The binder, an antibody Fv, covered a helical surface of the type VII secretion protein EsxD from Mycobacteriaceae. Two stretches of the target chain formed this surface, mixing charged and polar side chains with exposed leucine, valine and methionine. All structures and binding effects described here were predicted by a model, and experiments might show something different.

Target sequence: MALLQVTPEMMRSTAQKIETALEHATVIANQYLANHEAMGAAWQGDGYMSSTNTAGKVQHGLVQATTYGNHLKDGLIKAAMMMEQHEMDASHSFSSFGAVST

Starting Fv: VH: EVQLLESGGGLVQPGGSLRLSCAASGFDFSGYKMSWVRQAPGKGLEWVSSINSDGSDTYYADSVKGRFTISRDNSKNTLYLQMNSLRAEDTAVYYCARMNYTDSSNPIYGTVWGQGTTVTVSS VL: QAVLTQPASLSASPGASASLTCTLRSGIIVGFYNIYWYQQKPGSPPQYLLRYYSDSVKQQGSGVPSRFSGSKDASANAGILLISGLQSEDEADYYCMIGQVSRRVFGGGTKLTVL

Predicted complex (target, then binder):
């Protein structure tokens, strides 16, 4: 078993993949809710009113899911920044030590 | 410290070609998606094109699709826009931009705009 | 039909508040999008102000005063940039944007005049 090493570039790449997934979910959600609205323009009744309650719950759920996805994306970018700063600090210290010891 | 510097603008006749360059410094260019945004004289901002960090995915506005090609050379920290079949409506200031979805409040990782390079398409 | 609609101009007095709206086209639901705001002064490139998704998911740009804030009006399907305590340097063009991986869309911009 090989251990996975996580780099700042991998964190940013994962954040970009989350952005892509959020875009896909948003397109589907907009399409579903637009189709539901169009159904109300053509059909009215108890079945439509029940589906309107469901559509509201779906919209709320998608907003919550995209909220979580945005939090995760922001967290990954912050983590990448912190890791890059640590790597830069370590590299600078090593270079300074090496220069003195020659 | 973080800088984007566009070049390659100029005067060109309709149907001509230009290649814009954007030299990046002060950040890890290879880790970021990049965009071109343009602004016609007296008009608003219009997104033109974007490219992901490794260059594997490219995106274009409908107004430029098939005529413009975005590319990057991560070894040279440079973003490019090849503009072919230029039209009068392509006349604009073209900005190179690092436009992350999160638009971090940290200046190192947040949105950065270049100064712009002017493209004029006129007979 | 424009994806994002902003009023072309808005005037407000120094010290007052300005509420700049960014209305999304029918079929594009504001609740799903980060709304990004940019300020542009004559002769300069745009500058990032903030993004707003929700009260728990938002971000202020570096050095942007807290008197700039974002919100959403779900009933109007709009993002809102609120500028309180208006100062003369706030006179600028303001653009909203929704940004996804496959495309980015700007509003037409609002010219804010501080009289």
């Amino acid at each position: 078993m090989a251990l996975l090493q996580v780099t700042p570039e991998m964190m940013r790449s994962t954040a970009q993949k989350i952005e892509t997934a959020l875009e896909h979910a948003t397109v589907i959600a907009n399409q579903y809710l637009a189709n539901h609205e169009a159904m109300g323009a053509a059909w009215q009744g108890d079945g439509y009113m029940s589906s309107t309650n469901t559509a509201g719950k779906v919209q709320h759920g998608l907003v919550q899911a995209t909220t979580y996805g945005n939090h995760l994306k922001d967290g990954l970018i912050k983590a990448a920044m912190m890791m890059e700063q640590h790597e830069m600090d370590a590299s600078h210290s090593f270079s300074s030590f090496g220069a003195v010891s020659t | 410290e973080v800088q984007l510097l566009e070049s390659g603008g100029g005067l060109v006749q309709p149907g001509g070609s230009l290649r814009l360059s954007c030299a990046a410094s002060g950040f890890d260019f290879s880790g970021y998606k990049m965009s071109w945004v343009r602004q016609a004289p007296g008009k608003g901002l219009e997104w033109v094109s974007s490219i992901n960090s490794d260059g594997s995915d490219t995106y274009y506005a409908d107004s430029v699709k098939g005529r413009f090609t975005i590319s990057r050379d991560n070894s040279k920290n440079t973003l490019y826009l090849q503009m072919n079949s230029l039209r009068a409506e392509d006349t604009a200031v073209y900005y190179c931009a690092r436009m992350n979805y999160t638009d971090s409040s940290n200046p190192i990782y947040g949105t950065v705009w270049g100064q712009g390079t002017t493209v004029t398409v006129s007979s | 039909q424009a994806v994002l609609t902003q009023p072309a101009s808005l005037s407000a007095s120094p010290g007052a508040s300005a509420s700049l709206t960014c209305t999304l086209r029918s079929g594009i639901i504001v609740g799903f999008y980060n709304i990004y705001w940019y300020q542009q002064k004559p002769g300069s490139p745009p500058q990032y102000l903030l993004r707003y998704y929700s009260d728990s998911v938002k971000q202020q740009g570096s050095g942007v005063p807290s008197r700039f804030s974002g919100s959403k009006d779900a009933s109007a399907n709009a993002g809102i940039l609120l500028i309180s305590g208006l100062q003369s340097e706030d006179e600028a063009d303001y653009y909203c944007m929704i940004g996804q991986v496959s495309r980015r869309v700007f509003g037409g911009g609002t010219k804010l005049t501080v009289l």

Numbering is sequential along each chain. Binder residues are marked heavy or light, and all others belong to the target. Each mutant was compared with the parent, meaning the best design up to that point.

## Mutant 1

With heavy Asp28Lys/Tyr101Asn, predicted affinity rose. In CDR-H1, heavy Asp28 had formed a salt bridge with target Arg12, whereas the lysine only grazed Glu9. In CDR-H3, the asparagine gave up the tyrosine's packing on Glu19 and Lys73. Meanwhile heavy Thr102 gained Ile77, and heavy Tyr109 moved its hydrogen bond from Glu84 to the Gln85 backbone. The loop may have settled more favorably, but the contacts did not clearly explain the gain. This mutant became the parent.

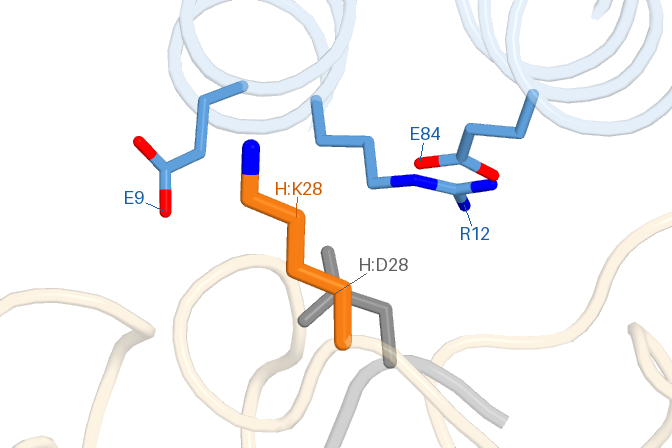
Heavy Asp28Lys, with the old side chain gray, the new one orange, and target Glu9, Arg12 and Glu84 blue. In every panel, a dashed line is a polar contact in that particular model; the discussion ignores those that don't recur across predictions.

## Mutant 2

Light Gly27Asn/Phe32Thr/Val101Lys was predicted to be very harmful, and no reliable binding pose emerged. In the parent, light Phe32 of CDR-L1 had lain against target Thr26, Ala29, Leu33, Gln59, Leu62 and Val63, while the other mutated residues made little contact. A small, polar threonine would cover this largely nonpolar patch poorly, making it the likeliest cause.

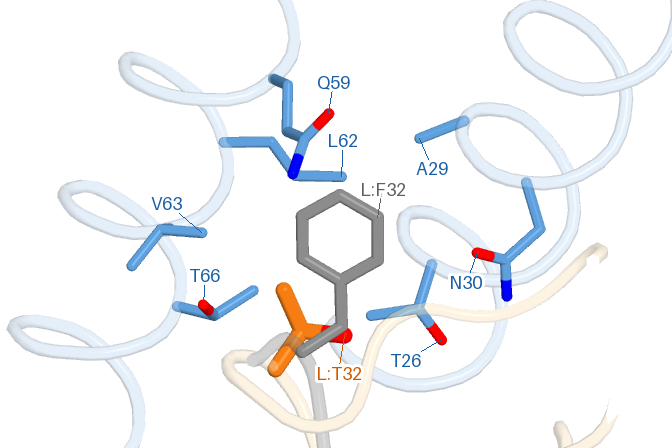
Light Phe32Thr, laid onto the parent's pose, with target Thr26, Leu62 and Val63.

## Mutant 3

Heavy Asp103Ser with light Ser56Phe sharply lowered predicted affinity. The original residues had only brushed target Met81 and His71, respectively, and the mutant could not be placed on the target with confidence. Such marginal contacts did not explain so large a loss.

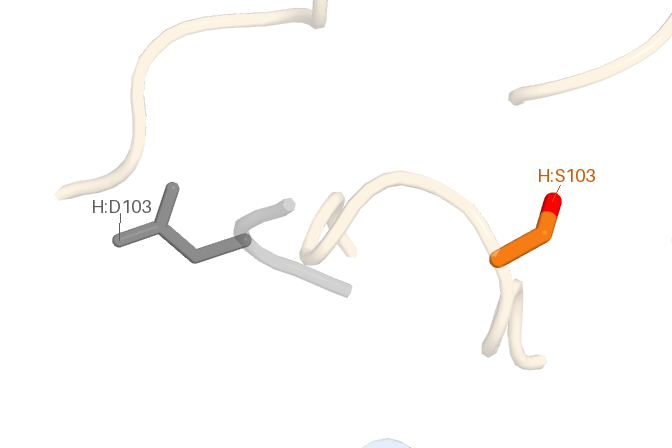
Heavy Asp103Ser, laid onto the parent's pose, with no target residue near enough to draw.

## Mutant 4

For heavy Gly31Ser with light Tyr33Phe/Tyr53Phe, predicted affinity fell. Changing tyrosine to phenylalanine removes only the hydroxyl. Light Phe53 in CDR-L2 still rested on target Thr66 and Thr67 but lost the hydrogen bonds to Thr66 and the Val63 backbone, and light Phe33 lost the bond to Asn30. Heavy position 31 stayed peripheral. The missing hydroxyls plausibly contributed, although the salt bridge from heavy Lys33 to Glu19 also disappeared.

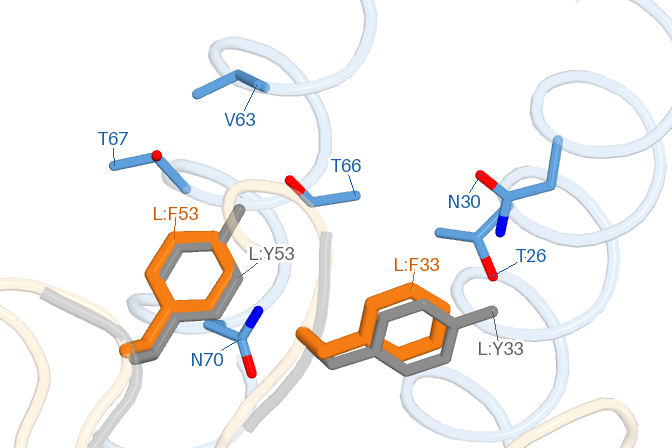
Light Tyr33Phe/Tyr53Phe with target Asn30, Val63, Thr66 and Thr67.

## Mutant 5

Heavy Ile108Tyr with light Phe32Leu/Val101Ala was predicted to be harmful. Light Leu32 kept target Thr26, Leu62 and Val63 but no longer reached Ala29, Leu33 or Gln59, and heavy Tyr108 lost the isoleucine's contact with Met88. Light Ala101 picked up His24. Thinner nonpolar packing at the first two sites probably outweighed any gains.

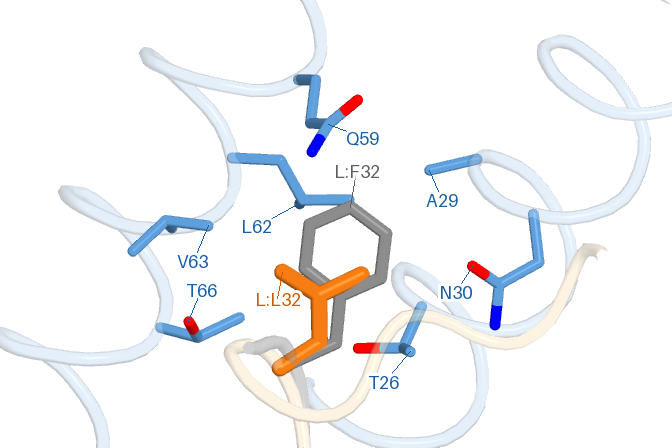
Light Phe32Leu with target Thr26, Ala29, Gln59, Leu62 and Val63.

## Mutant 6

Heavy Ile108Arg with light Val101Ala/Ser102Gly was predicted to be helpful. Heavy Arg108 preserved the contact with target Met88, as arginine's long aliphatic stem allows. In CDR-L3, the valine and serine had hardly engaged the target. Their replacements made backbone hydrogen bonds to Glu23, and the alanine lay against His24. Smaller side chains may have let the backbone approach the carboxylate. Heavy Lys33 and heavy Ser53 also gained contacts with Gln16, and all three mutations were carried forward.

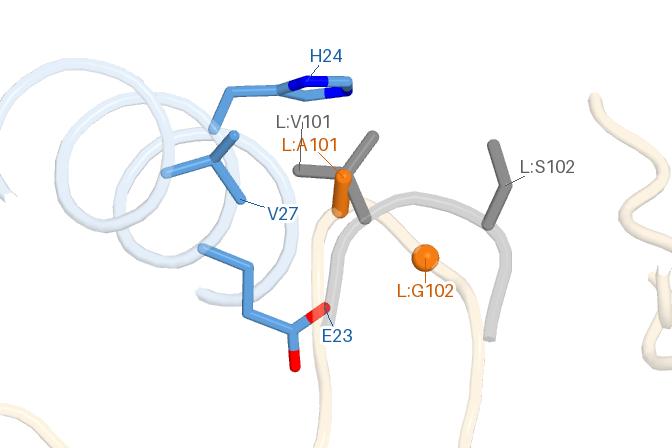
Light Val101Ala/Ser102Gly with target Glu23, His24 and Val27.

## Mutant 7

After heavy Arg108Trp and light Gly99His/Ala101Ser, predicted affinity fell steeply, leaving no trustworthy pose. The parent had used heavy Arg108 against target Met88 and light Ala101 against Glu23 and His24, with light Gly99 just beside Glu23. A bulky histidine might have crowded this close approach, but without a pose the cause remained uncertain.

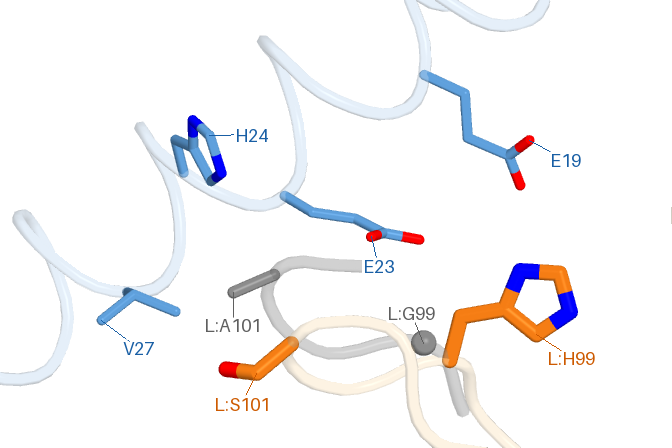
Light Gly99His/Ala101Ser with target Glu19, Glu23 and His24.

## Mutant 8

Heavy Lys28Asn/Asn52Leu with light Tyr33Glu raised predicted affinity. Heavy Asn28 replaced the salt bridge that the lysine had by then formed to target Glu9 with a hydrogen bond, so a positive charge seemed unnecessary there. Heavy position 52 remained marginal, though nearby heavy Ser56 gained a hydrogen bond to Lys17. Light Glu33 gave up the tyrosine's packing on Thr26 and its bond to Asn30. That bond thus appeared dispensable, pointing to light Tyr53 as the more important tyrosine in mutant 4. No single mutation could be credited, and the set became the new parent.

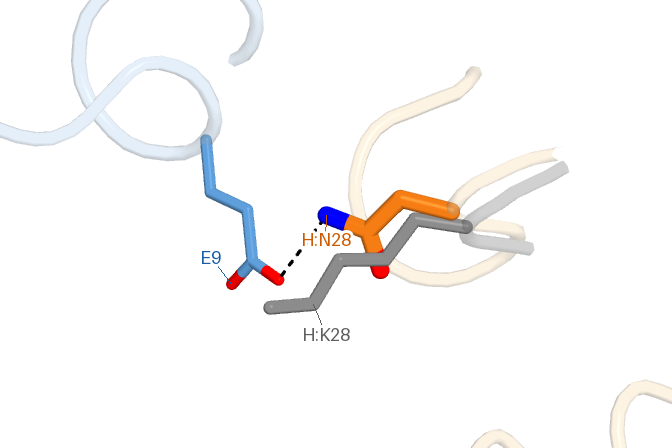
Heavy Lys28Asn with target Glu9.

## Mutant 9

Heavy Arg108Ser with light Phe32Leu/Gly99Ser lowered predicted affinity. As in mutant 5, leucine covered less of the target than the phenylalanine ring, and heavy position 108 lost Met88, so the two effects could not be separated. Light Ser99 gained a hydrogen bond to Glu23, but light Arg104 lost its salt bridges to Glu19 and Glu23, probably a poor exchange.

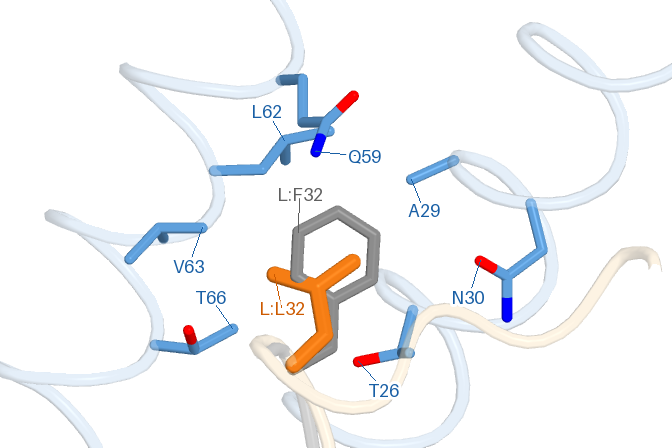
Light Phe32Leu with target Thr26, Asn30, Gln59, Leu62 and Val63.

## Mutant 10

Light Phe32Val/Asn34Asp/Tyr36Arg was predicted to be harmful. Light Asp34 traded a hydrogen bond to target Asn70 for a salt bridge to Lys73. Light Arg36 paired with Glu19, which the tyrosine had only grazed, but also sat near the positive Lys73. Light Val32 touched Leu62, Val63 and Thr66 while abandoning Thr26, Asn30, Leu33 and Gln59. The new charge pairs apparently could not repay the lost packing and the backbone hydrogen bonds lost at Asn30 and Glu23.

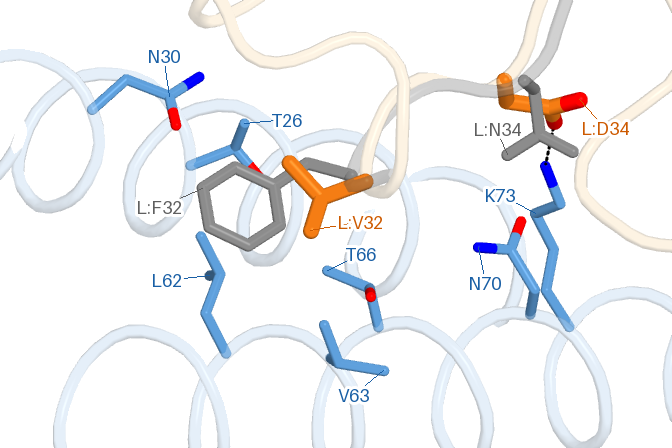
Light Phe32Val/Asn34Asp with target Leu62, Val63, Asn70 and Lys73.

## Mutant 11

With heavy Ser30Tyr and light Ile28Asn/Val57Ser, predicted affinity fell sharply. Heavy Tyr30 kept a hydrogen bond to target Glu9 and added packing, while light position 28 stayed at the fringe. Light Ser57 exchanged the valine's packing on Asn70 and His71 for a hydrogen bond to Asp74. Surface hydrogen bonds compete with water, so this trade may have been costly, though it hardly explained the size of the fall.

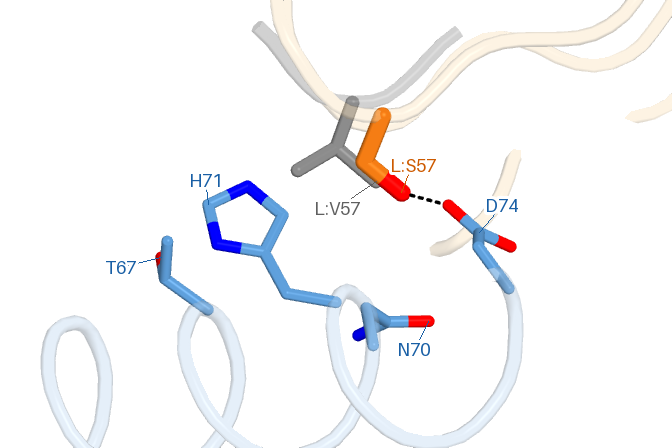
Light Val57Ser with target Asn70, His71 and Asp74.

## Mutant 12

Heavy Lys33Thr/Asp103Phe/Tyr109Glu was predicted to be very harmful. Heavy Thr33 hydrogen-bonded to target Gln16 but lacked the lysine's salt bridge to Glu19. Heavy Glu109 kept Met81 and paired with Arg12, giving up Glu84 and Gln85. Heavy position 103, previously peripheral, now met Ala15, Glu19, Lys73 and Asp74, while heavy Arg108 left Met88. These shifts suggested a rearranged CDR-H3 whose new contacts were worth less than the old.

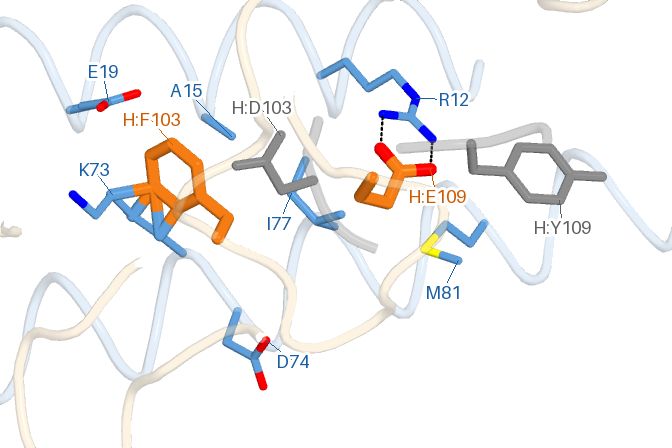
Heavy Asp103Phe/Tyr109Glu, with the parent laid onto the new pose, beside target Arg12, Glu19, Lys73 and Met81.

## Mutant 13

Heavy Asp103Tyr/Ser104Met with light Gly99Asn brought a large fall in predicted affinity. Each position went from little or no contact to packing: the tyrosine on target Asp74 and Lys78, the methionine on Met81, and the asparagine on Glu23. Elsewhere, heavy Gly31 and heavy Ser56 lost their hydrogen bonds to Gln16 and Lys17. The added bulk may have shifted the heavy chain away from established partners.

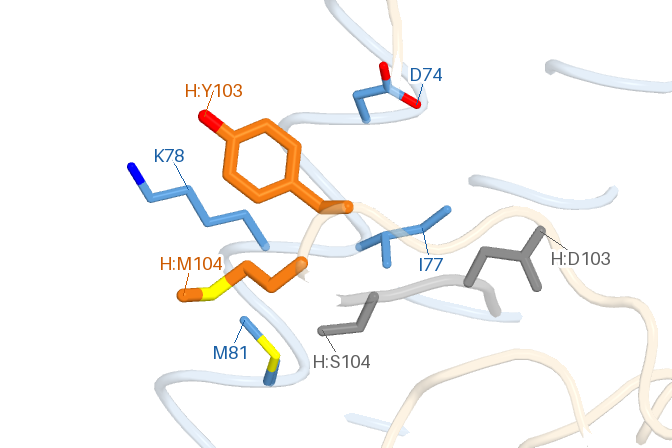
Heavy Asp103Tyr/Ser104Met, with the parent laid onto the new pose, beside target Asp74, Lys78 and Met81.

## Mutant 14

For light Val57Thr/Gly102Tyr, predicted affinity fell steeply. Light Thr57 stayed against target His71 and hydrogen-bonded to it, but lost Asn70. Light Tyr102 reached Thr20, while the backbone bonds from light positions 101 and 102 to Glu23 vanished, along with the packing on His24. This fitted the idea that the CDR-L3 tip needed small residues, although the threonine could have shared the blame.

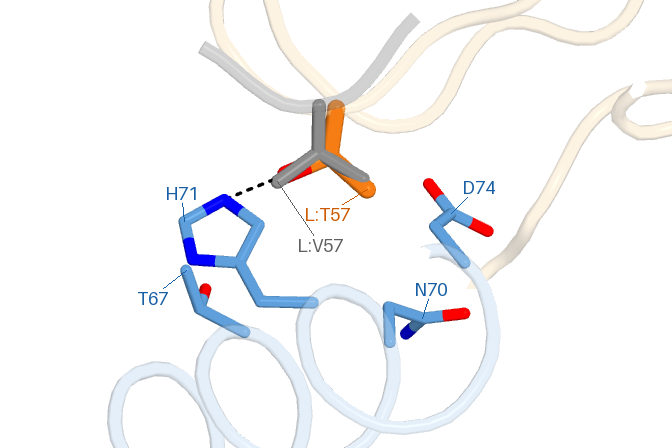
Light Val57Thr with target Asn70, His71 and Asp74.

## Mutant 15

Light Ile29Lys/Gly99Arg/Arg104Tyr was predicted to be strongly harmful. Light Lys29 kept the backbone bond to target Asn30 and added packing on Leu33 and a salt bridge to Glu37. Light Arg99 took over the salt bridges to Glu19 and Glu23 from light position 104, whose tyrosine made no lasting contact. Light Ala101, however, lost its backbone bond to Glu23. Supplying the same charge from a former glycine site may have distorted the loop.

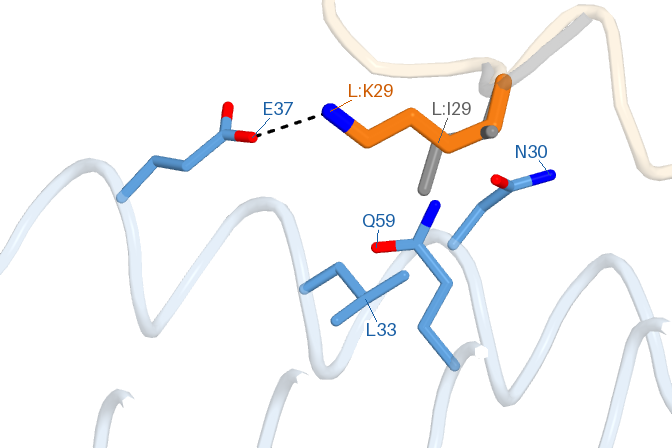
Light Ile29Lys with target Asn30, Leu33 and Glu37.

## Mutant 16

Heavy Asn100Glu/Asn101Tyr was predicted to be harmless, leaving affinity about unchanged. Heavy position 100, formerly marginal, gained a salt bridge to target Arg12 and packing on Ile77. The restored heavy Tyr101 lost the asparagine's hydrogen bond to Glu19 and its contact with Lys73. Gains and losses seemed to cancel, and the parent was retained.

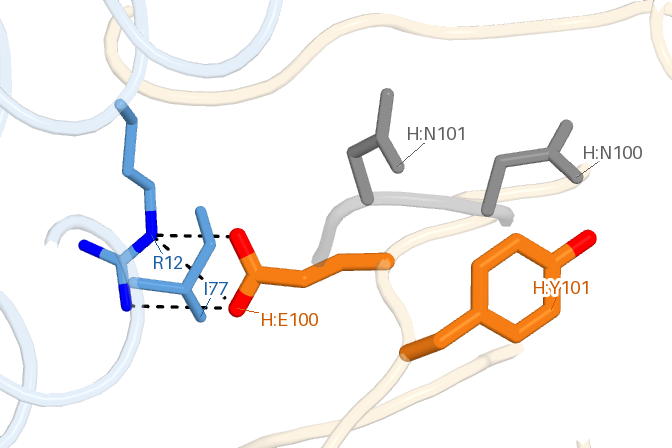
Heavy Asn100Glu/Asn101Tyr, with the parent laid onto the new pose, beside target Arg12 and Ile77.

## Mutant 17

Heavy Leu52Thr with light Arg51Gln/Tyr53Trp greatly lowered predicted affinity. Light Arg51, a framework residue, had formed a salt bridge with target Asp74, which neutral glutamine could not replace. Light Trp53 still lay on Thr66 and Thr67 and bonded to the latter's side chain, but lost the hydrogen bonds to Thr66 and the target backbone. Heavy position 52 remained peripheral, so the light mutations were the likelier causes.

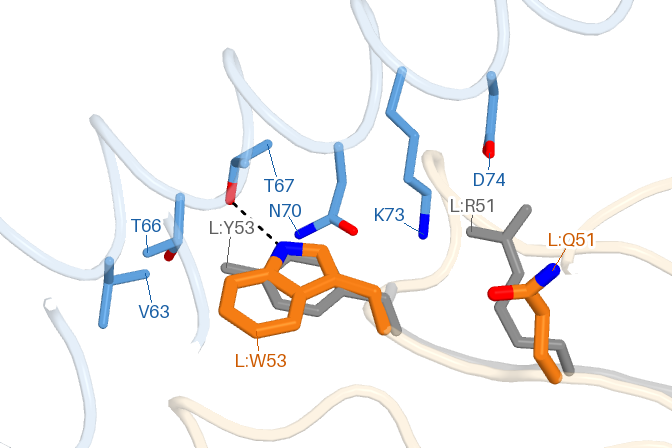
Light Arg51Gln/Tyr53Trp with target Val63, Thr66, Thr67 and Asp74.

## Mutant 18

Heavy Ser53Leu with light Tyr36Lys/Arg51His was predicted to be very harmful. In CDR-H2, the leucine replaced hydrogen bonds to target Gln16 with packing on Arg12 and Ser13. Light Lys36 gained a salt bridge to Glu19, but light His51, shorter than arginine and mostly uncharged, scarcely reached Asp74. Light Asn34 also lost its bond to Asn70. Breaking these polar contacts probably cost more than the new ones returned.

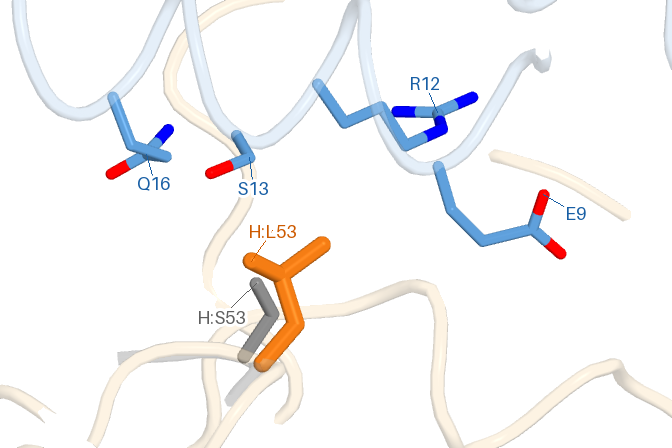
Heavy Ser53Leu with target Arg12, Ser13 and Gln16.

## What the predictions favored

Mutant 8 was the best design overall, with predicted affinity far above the start and a confidently modelled interface. Relative to the start, it carried heavy Asp28Asn/Asn52Leu/Tyr101Asn/Ile108Arg and light Tyr33Glu/Val101Ala/Ser102Gly.

Final Fv: VH: EVQLLESGGGLVQPGGSLRLSCAASGFNFSGYKMSWVRQAPGKGLEWVSSILSDGSDTYYADSVKGRFTISRDNSKNTLYLQMNSLRAEDTAVYYCARMNNTDSSNPRYGTVWGQGTTVTVSS VL: QAVLTQPASLSASPGASASLTCTLRSGIIVGFENIYWYQQKPGSPPQYLLRYYSDSVKQQGSGVPSRFSGSKDASANAGILLISGLQSEDEADYYCMIGQAGRRVFGGGTKLTVL

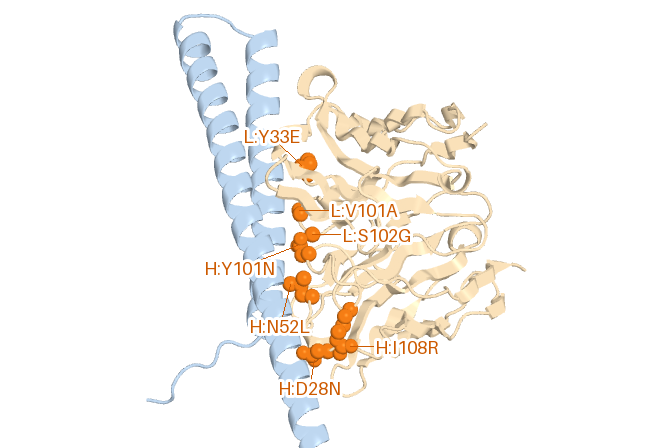
The final complex, with the target pale blue, the binder pale orange, and side chains that differ from the start as orange spheres.

Because mutations came in groups, the preferences at single positions remained inferences. On the light chain, the predictions favored a broad aromatic ring at position 32 for the patch around target Leu62 and Val63, a tyrosine at 53 for Thr66 and Thr67, and a nonpolar valine at 57 against Asn70 and His71. Arginines at light 51 and 104 matched the acidic Asp74, Glu19 and Glu23. Glycine at light 99 and 102, with alanine at light 101, appeared to let the backbone bond to Glu23.

On the heavy chain, the predictions favored compact polar residues at 28 and 53 for target Glu9 and Gln16, a lysine at 33 for Glu19, an aliphatic stretch at 108 for Met88, and a tyrosine at 109 along Met81, Glu84 and Gln85. They argued against shrinking light Phe32, removing the hydroxyl of light Tyr53, neutralizing light Arg51, adding bulk to CDR-L3 and, for less evident reasons, replacing heavy Asp103. New contacts were generally not predicted to compensate for disturbing these positions.